# A nanobody against diaminopimelate epimerase

The target is diaminopimelate epimerase from Jeotgalibacillus, possibly a single domain of it.

Target sequence: MFEDFRFYFDIHQVVATETDAYTVYVKTRILDHEKKEYFEGIVRVDLNPVGIFPKPADIAKSVAPNDLRRKLGMEIKRYIKPQRRFLYELA

Starting nanobody, numbered sequentially like the target: QVQLQESGGGLVQAGGSLRLSCKASGITSSFAPITWYRQAPGKERELVALIYGSGFSLTVDSVKGRFTISRDNVQNTVYLEMNNLKPEDTAVYYCNALDWYRGVDYWGQGTQVTVSS

The two are predicted to dock like this:
């Protein structure tokens, strides 16, 4: 149902919260299957040595369908995962 | 096809300045930051600075205040302005593009910066 939705991400801010822990402010833009804007806004993502944790409240504000919430969560983790090394090298 | 071409390297006296350019082609929305790395002889390649499409940037402490990263989205070019250069800045400088969706890095061929005392 949401396979043709497109997800665009860009990092706007990174805030250190604890040793080796960060909150990443991800500008998120979602287009529907007709390329019309479905959502644009910030989704905060907590990052620590255990993993990548998009804030559930931010996901819930962005999209309503549960399947789309799960897809957004998966896509934003995919976006953050290969970039973790930059934070450790710069911290 | 992603291609990265560095330019602007050269020989400069300590205290001098250089501006490196990284022209990127084939970059799509699946790409995360454009990043500058450097590698001195006998050392591992190290991160210098990076910049996102938003203009958000990070710079390592060792060059903070001396190096500035910027981008021109019209020309698809990322710049590294290097001021107050020191002999320890001598290295081959590489730009890197990350395809976040595939988890794959692309590298340029590098540009030599040599800072004489």
């Amino acid at each position: 149902m949401f396979e043709d939705f497109r997800f665009y991400f860009d990092i706007h801010q990174v805030v250190a919260t604890e040793t080796d822990a960060y909150t990443v402010y991800v500008k998120t833009r979602i287009l529907d299957h007709e390329k019309k804007e479905y959502f644009e806004g910030i989704v905060r993502v907590d990052l620590n040595p255990v993993g990548i944790f998009p804030k559930p409240a931010d996901i819930a504000k962005s999209v309503a369908p549960n399947d789309l919430r799960r897809k957004l969560g998966m896509e934003i983790k995919r976006y953050i995962k290969p970039q973790r090394r930059f934070l450790y090298e710069l911290a | 096809q992603v291609q990265l071409q560095e330019s602007g390297g050269g020989l400069v006296q300590a205290g001098g300045s250089l501006r490196l350019s990284c022209k990127a082609s084939g970059i799509t929305s699946s790409f995360a930051p454009i990043t500058w790395y450097r590698q001195a002889p006998g050392k591992e390649r190290e991160l210098v600075a990076l910049i996102y499409g938003s203009g958000f940037s990070l710079t390592v402490d060792s060059v903070k205040g001396r190096f500035t990263i910027s981008r021109d989205n019209v020309q698809n070019t990322v710049y590294l302005e290097m001021n107050n250069l020191k002999p320890e800045d001598t290295a081959v400088y590489y730009c890197n593009a990350l395809d976040w969706y595939r988890g794959v890095d692309y590298w340029g061929q590098g540009t030599q910066v040599t800072v004489s005392s």

All structures and binding outcomes here were predicted by computer, and none was measured.

## The CDR loops and the target's strand

Trial 1 put arginine in place of Tyr101, a CDR3 residue that hydrogen-bonded to and lay against target Arg78. Predicted binding stayed about where it was, and tyrosine was kept. The arginine formed a salt bridge with target Glu75 and a hydrogen bond to the target backbone at Phe7, but its positive charge near Arg78 may have offset those gains.

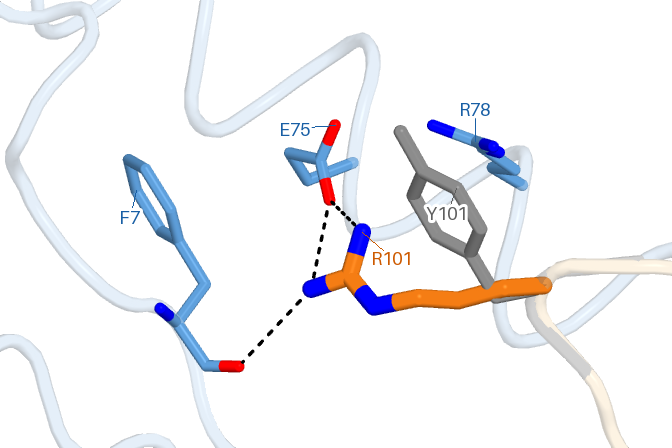
Arginine in place of Tyr101 near target Phe7, Glu75 and Arg78, with the old side chain gray, the new one orange and target residues blue. Only one of the repeated predictions is pictured each time, with dashes for its possible hydrogen bonds; the text counts only contacts that most of the models share.

Trial 2 put aspartate in place of Phe31, a CDR1 residue with no steady target contact. The change was predicted to be beneficial, and this variant became the working design. Asp31 only grazed target Tyr8, Phe9 and Tyr79. Binder Leu58 reached target Ala91, while binder Pro33 and Tyr101 lost contacts. These shifts do not clearly explain the gain.

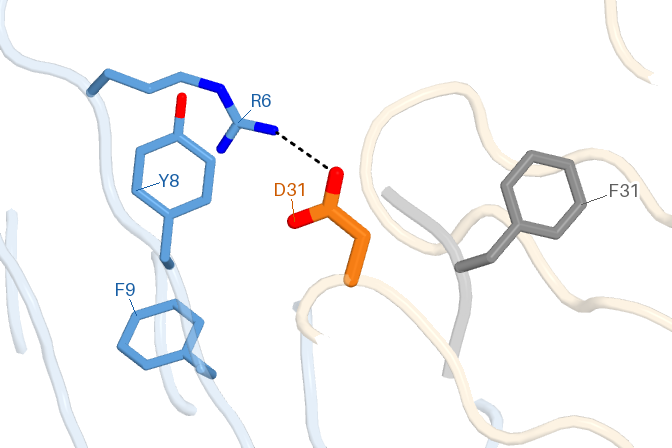
Aspartate in place of Phe31, with target Arg6, Tyr8 and Phe9.

Trial 3 combined isoleucine in place of Asp31 with two CDR2 changes, phenylalanine in place of Gly53 and proline in place of Ser54. Both old CDR2 residues made backbone hydrogen bonds to target Asp10, and Ser54 also bonded to the backbone of Ile11 and touched His12 on that strand. The variant was predicted to engage far less strongly than the working design. Those bonds disappeared, and Ile31 made no lasting contact. Proline lacks a backbone NH and phenylalanine is less flexible than glycine, so either could have spoiled the loop's fit.

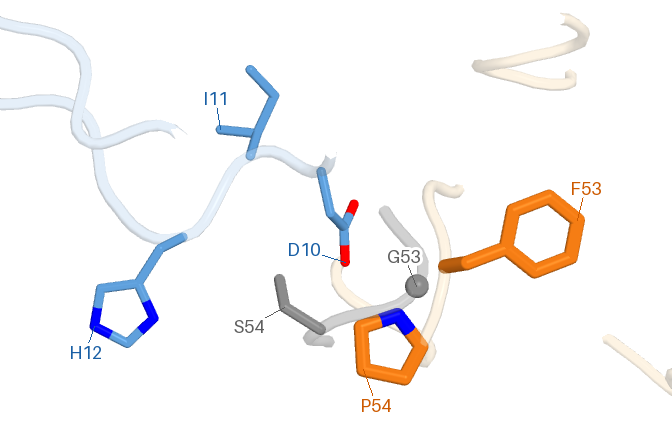
Proline in place of Ser54 and phenylalanine in place of Gly53, with target Asp10, Ile11 and His12.

Trial 4 put aspartate in place of Gly103, a CDR3 residue without steady target contact. Predicted affinity was essentially unchanged, and glycine stayed. Binder Asp31 settled against target Tyr8, but the new aspartate found no partner, which probably explains its lack of effect.

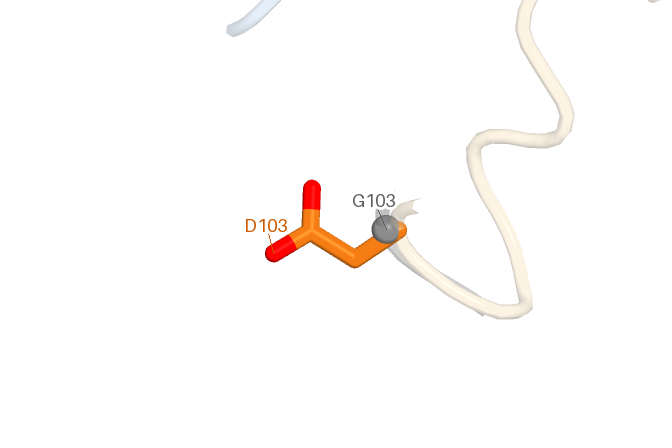
Aspartate in place of Gly103, with no target residue near enough to draw.

## CDR2 between strand and helix

Trial 5 put valine in place of Leu50 and histidine in place of Tyr52. Leu50 rested on Phe86 in the target's helix, while Tyr52 touched target Ile11 and hydrogen-bonded to Gln83. The predicted outcome was a large loss. The variant could not be docked with confidence, so any reason is tentative, but both shorter side chains may have fallen short of their partners.

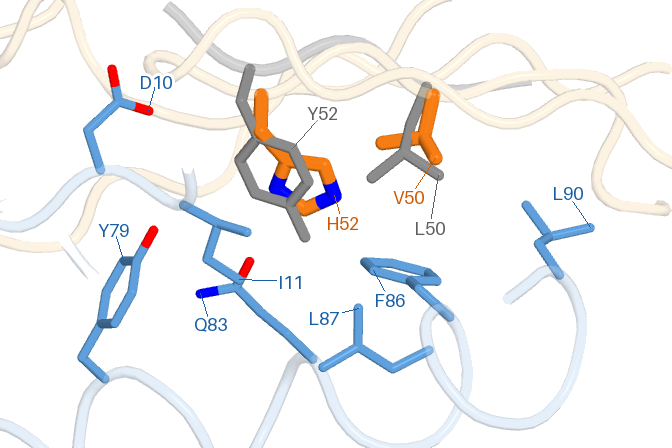
Histidine in place of Tyr52 and valine in place of Leu50, laid onto the earlier pose near target Ile11, Gln83 and Phe86.

Trial 6 put tyrosine in place of Leu58 and isoleucine in place of Thr59. Leu58 lay against target Leu90 and Ala91, and Thr59 merely brushed Leu90. Predicted binding moved sharply downward. Tyr58 kept the Leu90 contact and hydrogen-bonded to target Glu89, but Ile59 had no steady partner, and binder framework residues Leu47 and Val60 came away from Leu90. The new hydrogen bond apparently could not compensate for a disturbed hydrophobic cluster.

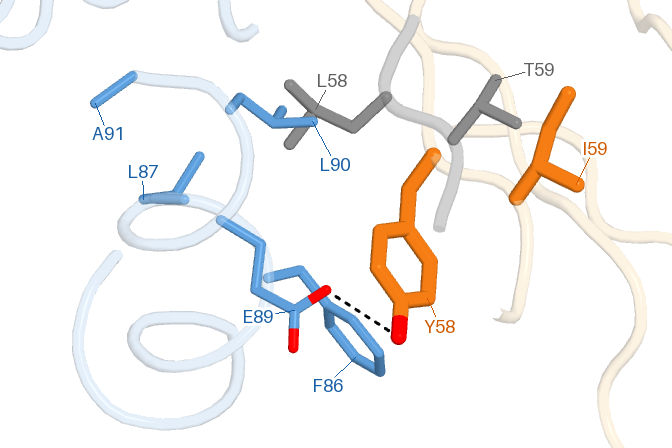
Tyrosine in place of Leu58 and isoleucine in place of Thr59, with target Glu89, Leu90 and Ala91.

Trial 7 paired phenylalanine in place of Ser30, which skimmed target Asp10 from CDR1, with valine in place of Leu58, the neighbor of target Leu90 and Ala91. Together they shifted predicted binding very unfavorably. Phe30 made no steady contact. Val58 touched target Glu89 and Leu90, but binder Leu47 and Val60 again left Leu90. With a smaller and a larger residue giving similar results, leucine's shape may matter here, although neither was tested alone.

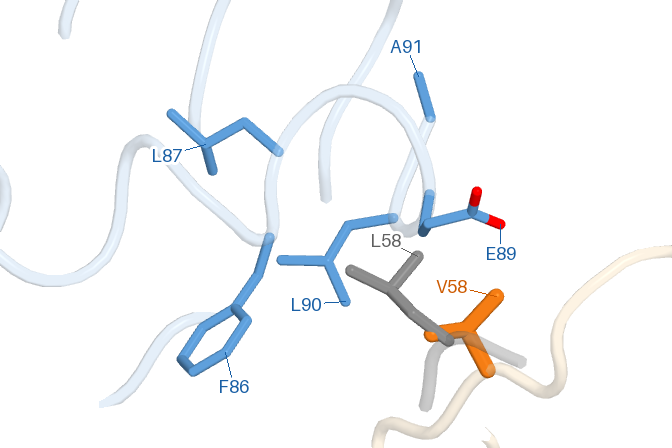
Valine in place of Leu58, with target Phe86, Glu89, Leu90 and Ala91.

Trial 8 put glutamine in place of Tyr52 and alanine in place of Phe56. Tyr52 linked target Ile11 and Gln83, and Phe56 covered the target strand from Ile11 to Val14. The pair was predicted to be highly detrimental. No reliable bound arrangement emerged. Alanine would leave much of that strand uncovered, a plausible cause, though this trial could not separate the changes.

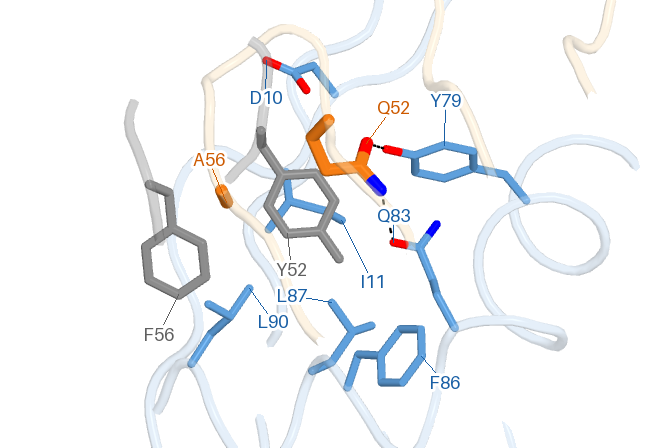
Glutamine in place of Tyr52 and alanine in place of Phe56, near target Ile11, Tyr79 and Gln83.

Trial 9 put lysine in place of Ser54 and methionine in place of Phe56, which together held the target strand from Asp10 to Val14. Modelled engagement was far weaker than that of the working design. The binder shifted, and Met56 left the strand for target Leu90. Lys54 kept the backbone bond to target Asp10 but sat against target Lys27. Charge repulsion and the loss of the flat aromatic ring may both have contributed.

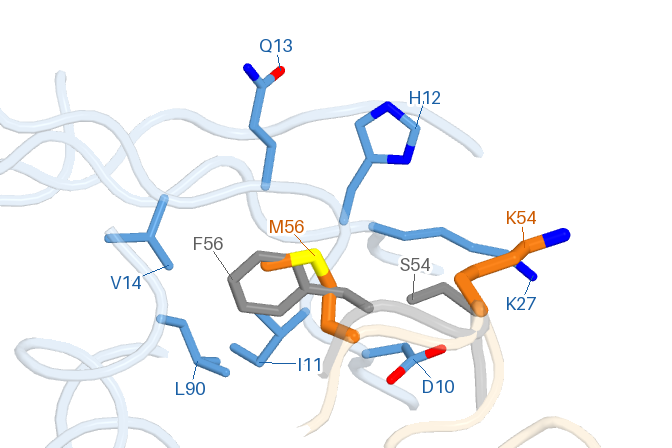
Methionine in place of Phe56 and lysine in place of Ser54, with target Asp10 to Val14, Lys27 and Leu90.

Trial 10 put glutamate in place of Tyr52, the partner of target Ile11 and Gln83, and tyrosine in place of Phe56, which lay along the strand. Predicted affinity was greatly reduced, and the model found no convincing complex. Burying a negative charge beside target Ile11, or adding a hydroxyl to a closely fitted ring, could each have been costly.

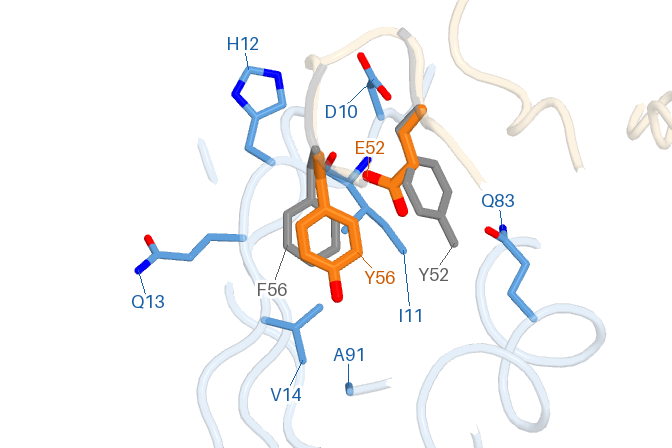
Glutamate in place of Tyr52 and tyrosine in place of Phe56, laid onto the earlier pose near target Ile11 to Val14 and Gln83.

## The loops around the target's helix

Trial 11 put phenylalanine in place of Ser29 in CDR1 and aspartate in place of Gly103. Neither old residue steadily touched the target in the working design. The predicted outcome was a gain, and both changes were carried forward. The new residues made no steady contact either, but binder Asp31 met target Tyr8, binder Leu98 met target Phe86, and binder Asp105 formed a salt bridge with target Arg85. Since Asp103 alone had been neutral, Phe29 probably contributed, alone or with it, perhaps by adjusting the loops.

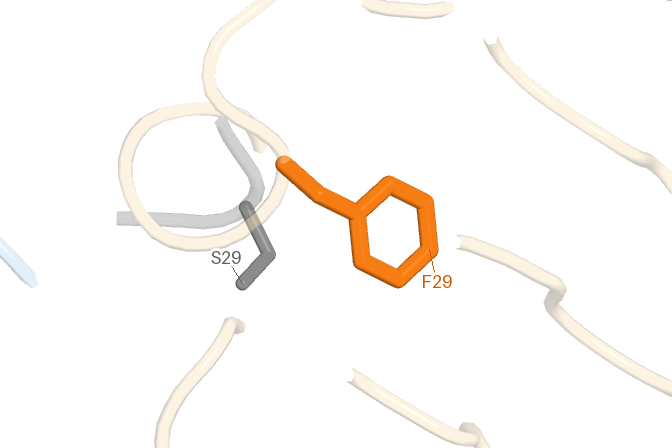
Phenylalanine in place of Ser29, with no target residue near enough to draw.

Trial 12 put asparagine in place of Tyr52, lysine in place of Ser54 and isoleucine in place of Leu98. The first two had bonded to target Gln83 and the strand, respectively, while Leu98 in CDR3 rested on target Pro82, Gln83 and Phe86. Predicted binding fell steeply, leaving no dependable pose. Disturbing the strand and helix contacts together may have been too much, but no single change could be blamed.

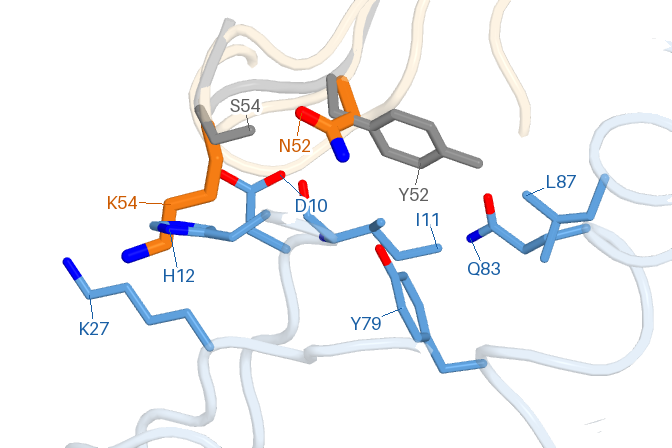
Asparagine in place of Tyr52 and lysine in place of Ser54, laid onto the earlier pose near target Asp10, Ile11, Lys27 and Gln83.

Trial 13 put proline in place of Asp105, the CDR3 partner of target Arg85. This shifted predicted binding strongly for the worse. The salt bridge vanished, and binder Leu98 lost target Gln83 and Phe86. Both the missing charge and proline's constraint on the backbone could have loosened CDR3 from the helix.

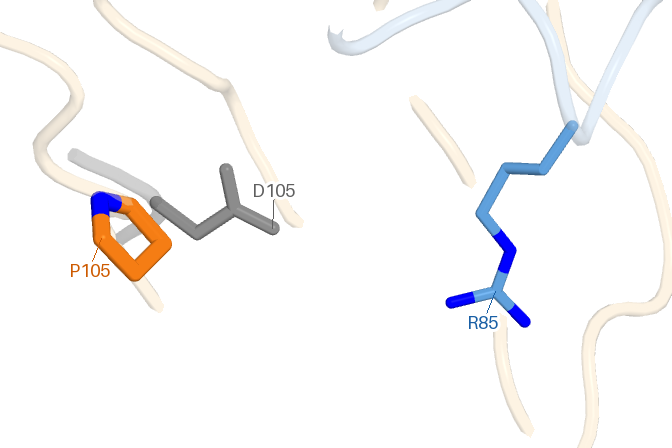
Proline in place of Asp105, with target Arg85.

Trial 14 put alanine in place of Tyr52, which reached target Ile11 and Gln83, and threonine in place of Ser54, which bonded to target Asp10 and Ile11. For predicted binding, the pair was severely detrimental. The binder's placement became uncertain. Alanine cannot supply the side-chain hydrogen bond, and threonine's extra methyl may have crowded the strand.

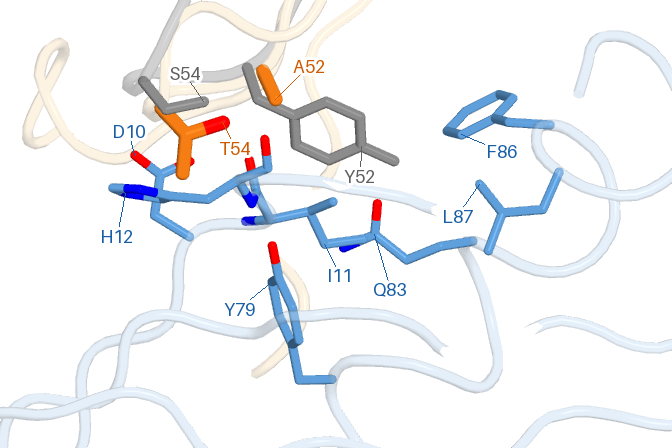
Alanine in place of Tyr52 and threonine in place of Ser54, laid onto the earlier pose near target Asp10, Ile11 and Gln83.

Trial 15 put alanine in place of Asp31, asparagine in place of Ser54 and leucine in place of Tyr101. Asp31 touched target Tyr8, Ser54 held the strand, and Tyr101 touched target Arg6 and made a backbone hydrogen bond to Arg78. The variant was expected to engage much less strongly than the working design. With no trustworthy pose, the cause remained open, although every variant lacking Ser54 had fared badly.

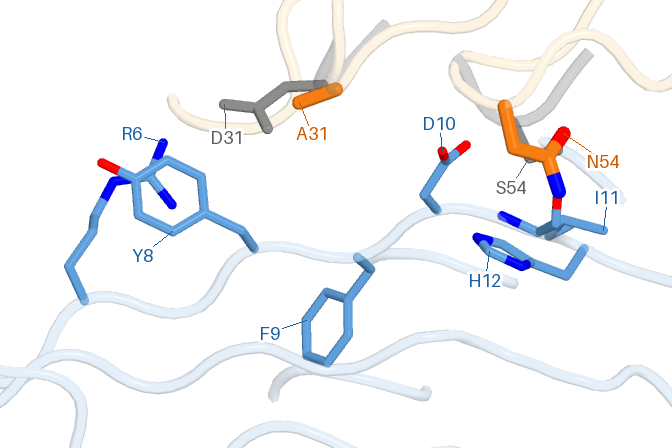
Asparagine in place of Ser54 and alanine in place of Asp31, laid onto the earlier pose near target Tyr8, Asp10 and Ile11.

Trial 16 put asparagine in place of Leu98, which sat on target Pro82, Gln83 and Phe86. Predicted affinity was reduced. Asn98 made no steady contact, and binder Trp100 picked up target Pro82 and Gln83 while giving up Phe9. A short polar side chain probably suited this largely nonpolar patch poorly.

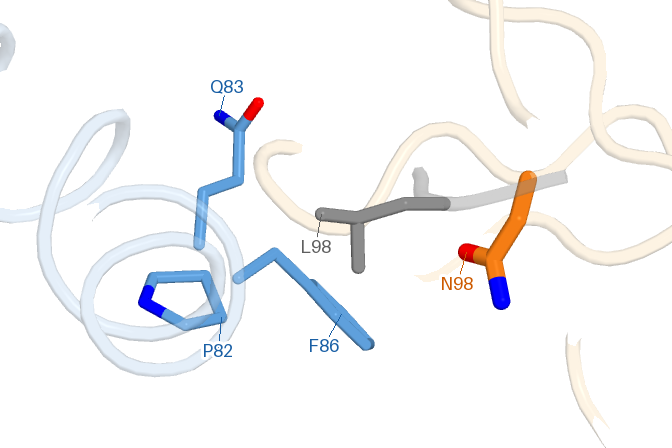
Asparagine in place of Leu98, with target Pro82, Gln83 and Phe86.

## Strand and helix together

Trial 17 put methionine in place of Ile34, glutamine in place of Tyr52 and arginine in place of Tyr101. Ile34 in CDR1 had no steady target contact, Tyr52 met target Ile11 and Gln83, and Tyr101 met target Arg6 and Arg78. The predicted outcome was a gain, and all three entered the working design.

Gln52 kept tyrosine's partners and added a hydrogen bond to target Tyr79. Arg101 bonded to the target backbone at Phe7 and retained the backbone bond to Arg78. Met34 stayed out of contact, but its binder neighbors Pro33 and Thr35 reached target Gln83 and Phe86, respectively. The added hydrogen bonds may have helped, though no change was isolated. Glutamine's fit here suggested that losing Phe56 had been the main problem in trial 8.

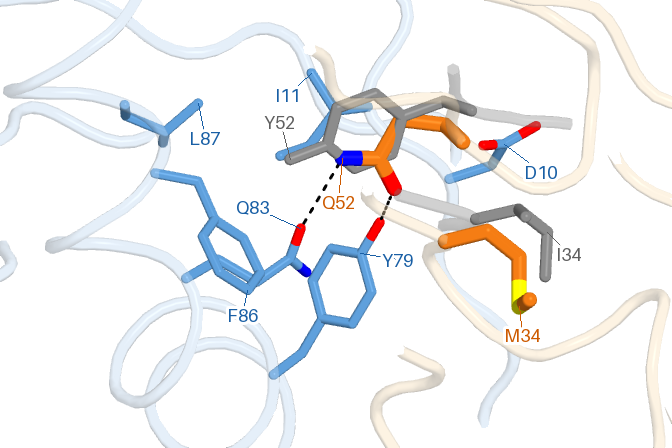
Glutamine in place of Tyr52 and methionine in place of Ile34, with target Ile11, Tyr79, Gln83 and Phe86.

Trial 18 put methionine in place of Phe56, phenylalanine in place of Leu58 and lysine in place of Arg101. The old residues contacted, respectively, target Ile11 to Val14, Leu90 and Ala91, and Phe7 and Arg78. Predicted binding went far downward. Met56 retained only target His12, Phe58 lost target Ala91, and Lys101 lost the bond to target Phe7. Binder Val60 also left target Leu90, so the loss was probably spread across the interface.

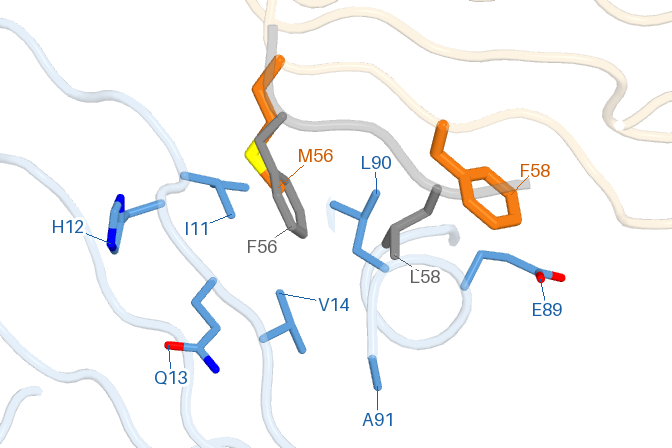
Methionine in place of Phe56 and phenylalanine in place of Leu58, with target Ile11 to Val14, Leu90 and Ala91.

## The resulting complex

The best design came from trial 17. It carried Phe29, Asp31, Met34, Gln52, Arg101 and Asp103, had a confidently modelled interface, and was predicted to bind far better than the starting nanobody.

Final sequence: QVQLQESGGGLVQAGGSLRLSCKASGITFSDAPMTWYRQAPGKERELVALIQGSGFSLTVDSVKGRFTISRDNVQNTVYLEMNNLKPEDTAVYYCNALDWRRDVDYWGQGTQVTVSS

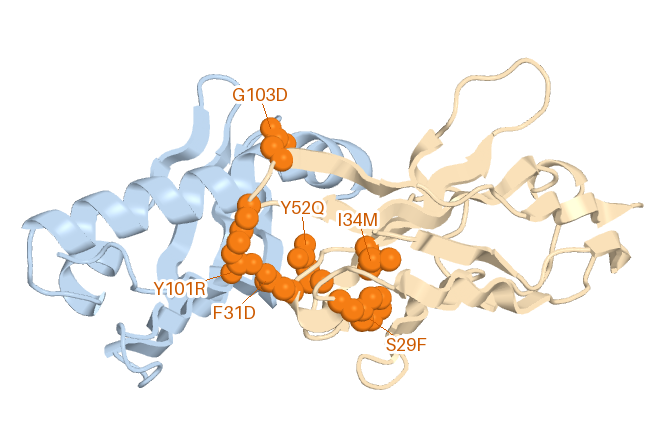
The whole final complex, with the target pale blue, the binder pale orange and the side chains that differ from the start as orange spheres.

## What the target wants from a binder

Along the target strand, the predictions favored small, flexible binder residues, Gly53 and Ser54, beside Asp10, and the ring of binder Phe56 over Ile11 to Val14. Between strand and helix, they favored a long, uncharged hydrogen-bonding residue at binder position 52, glutamine or tyrosine, reaching target Gln83. Most of this evidence came from combined changes.

On the helix, they favored hydrophobic cover: binder Leu47, Leu58 and Val60 around target Leu90, binder Leu50 on target Phe86, and binder Leu98 on target Pro82. Binder Asp105 supplied a negative charge for target Arg85. Binder Trp100, never varied, lay against target Phe9, Arg78 and Tyr79, and position 101 accepted tyrosine or arginine. CDR1 changes with little direct contact also featured in the predicted gains.

The predictions argued against proline at binder positions 54 and 105, a positive charge near target Lys27, a small polar residue at binder position 98, and replacing binder Phe56 or Leu58, even with similar side chains.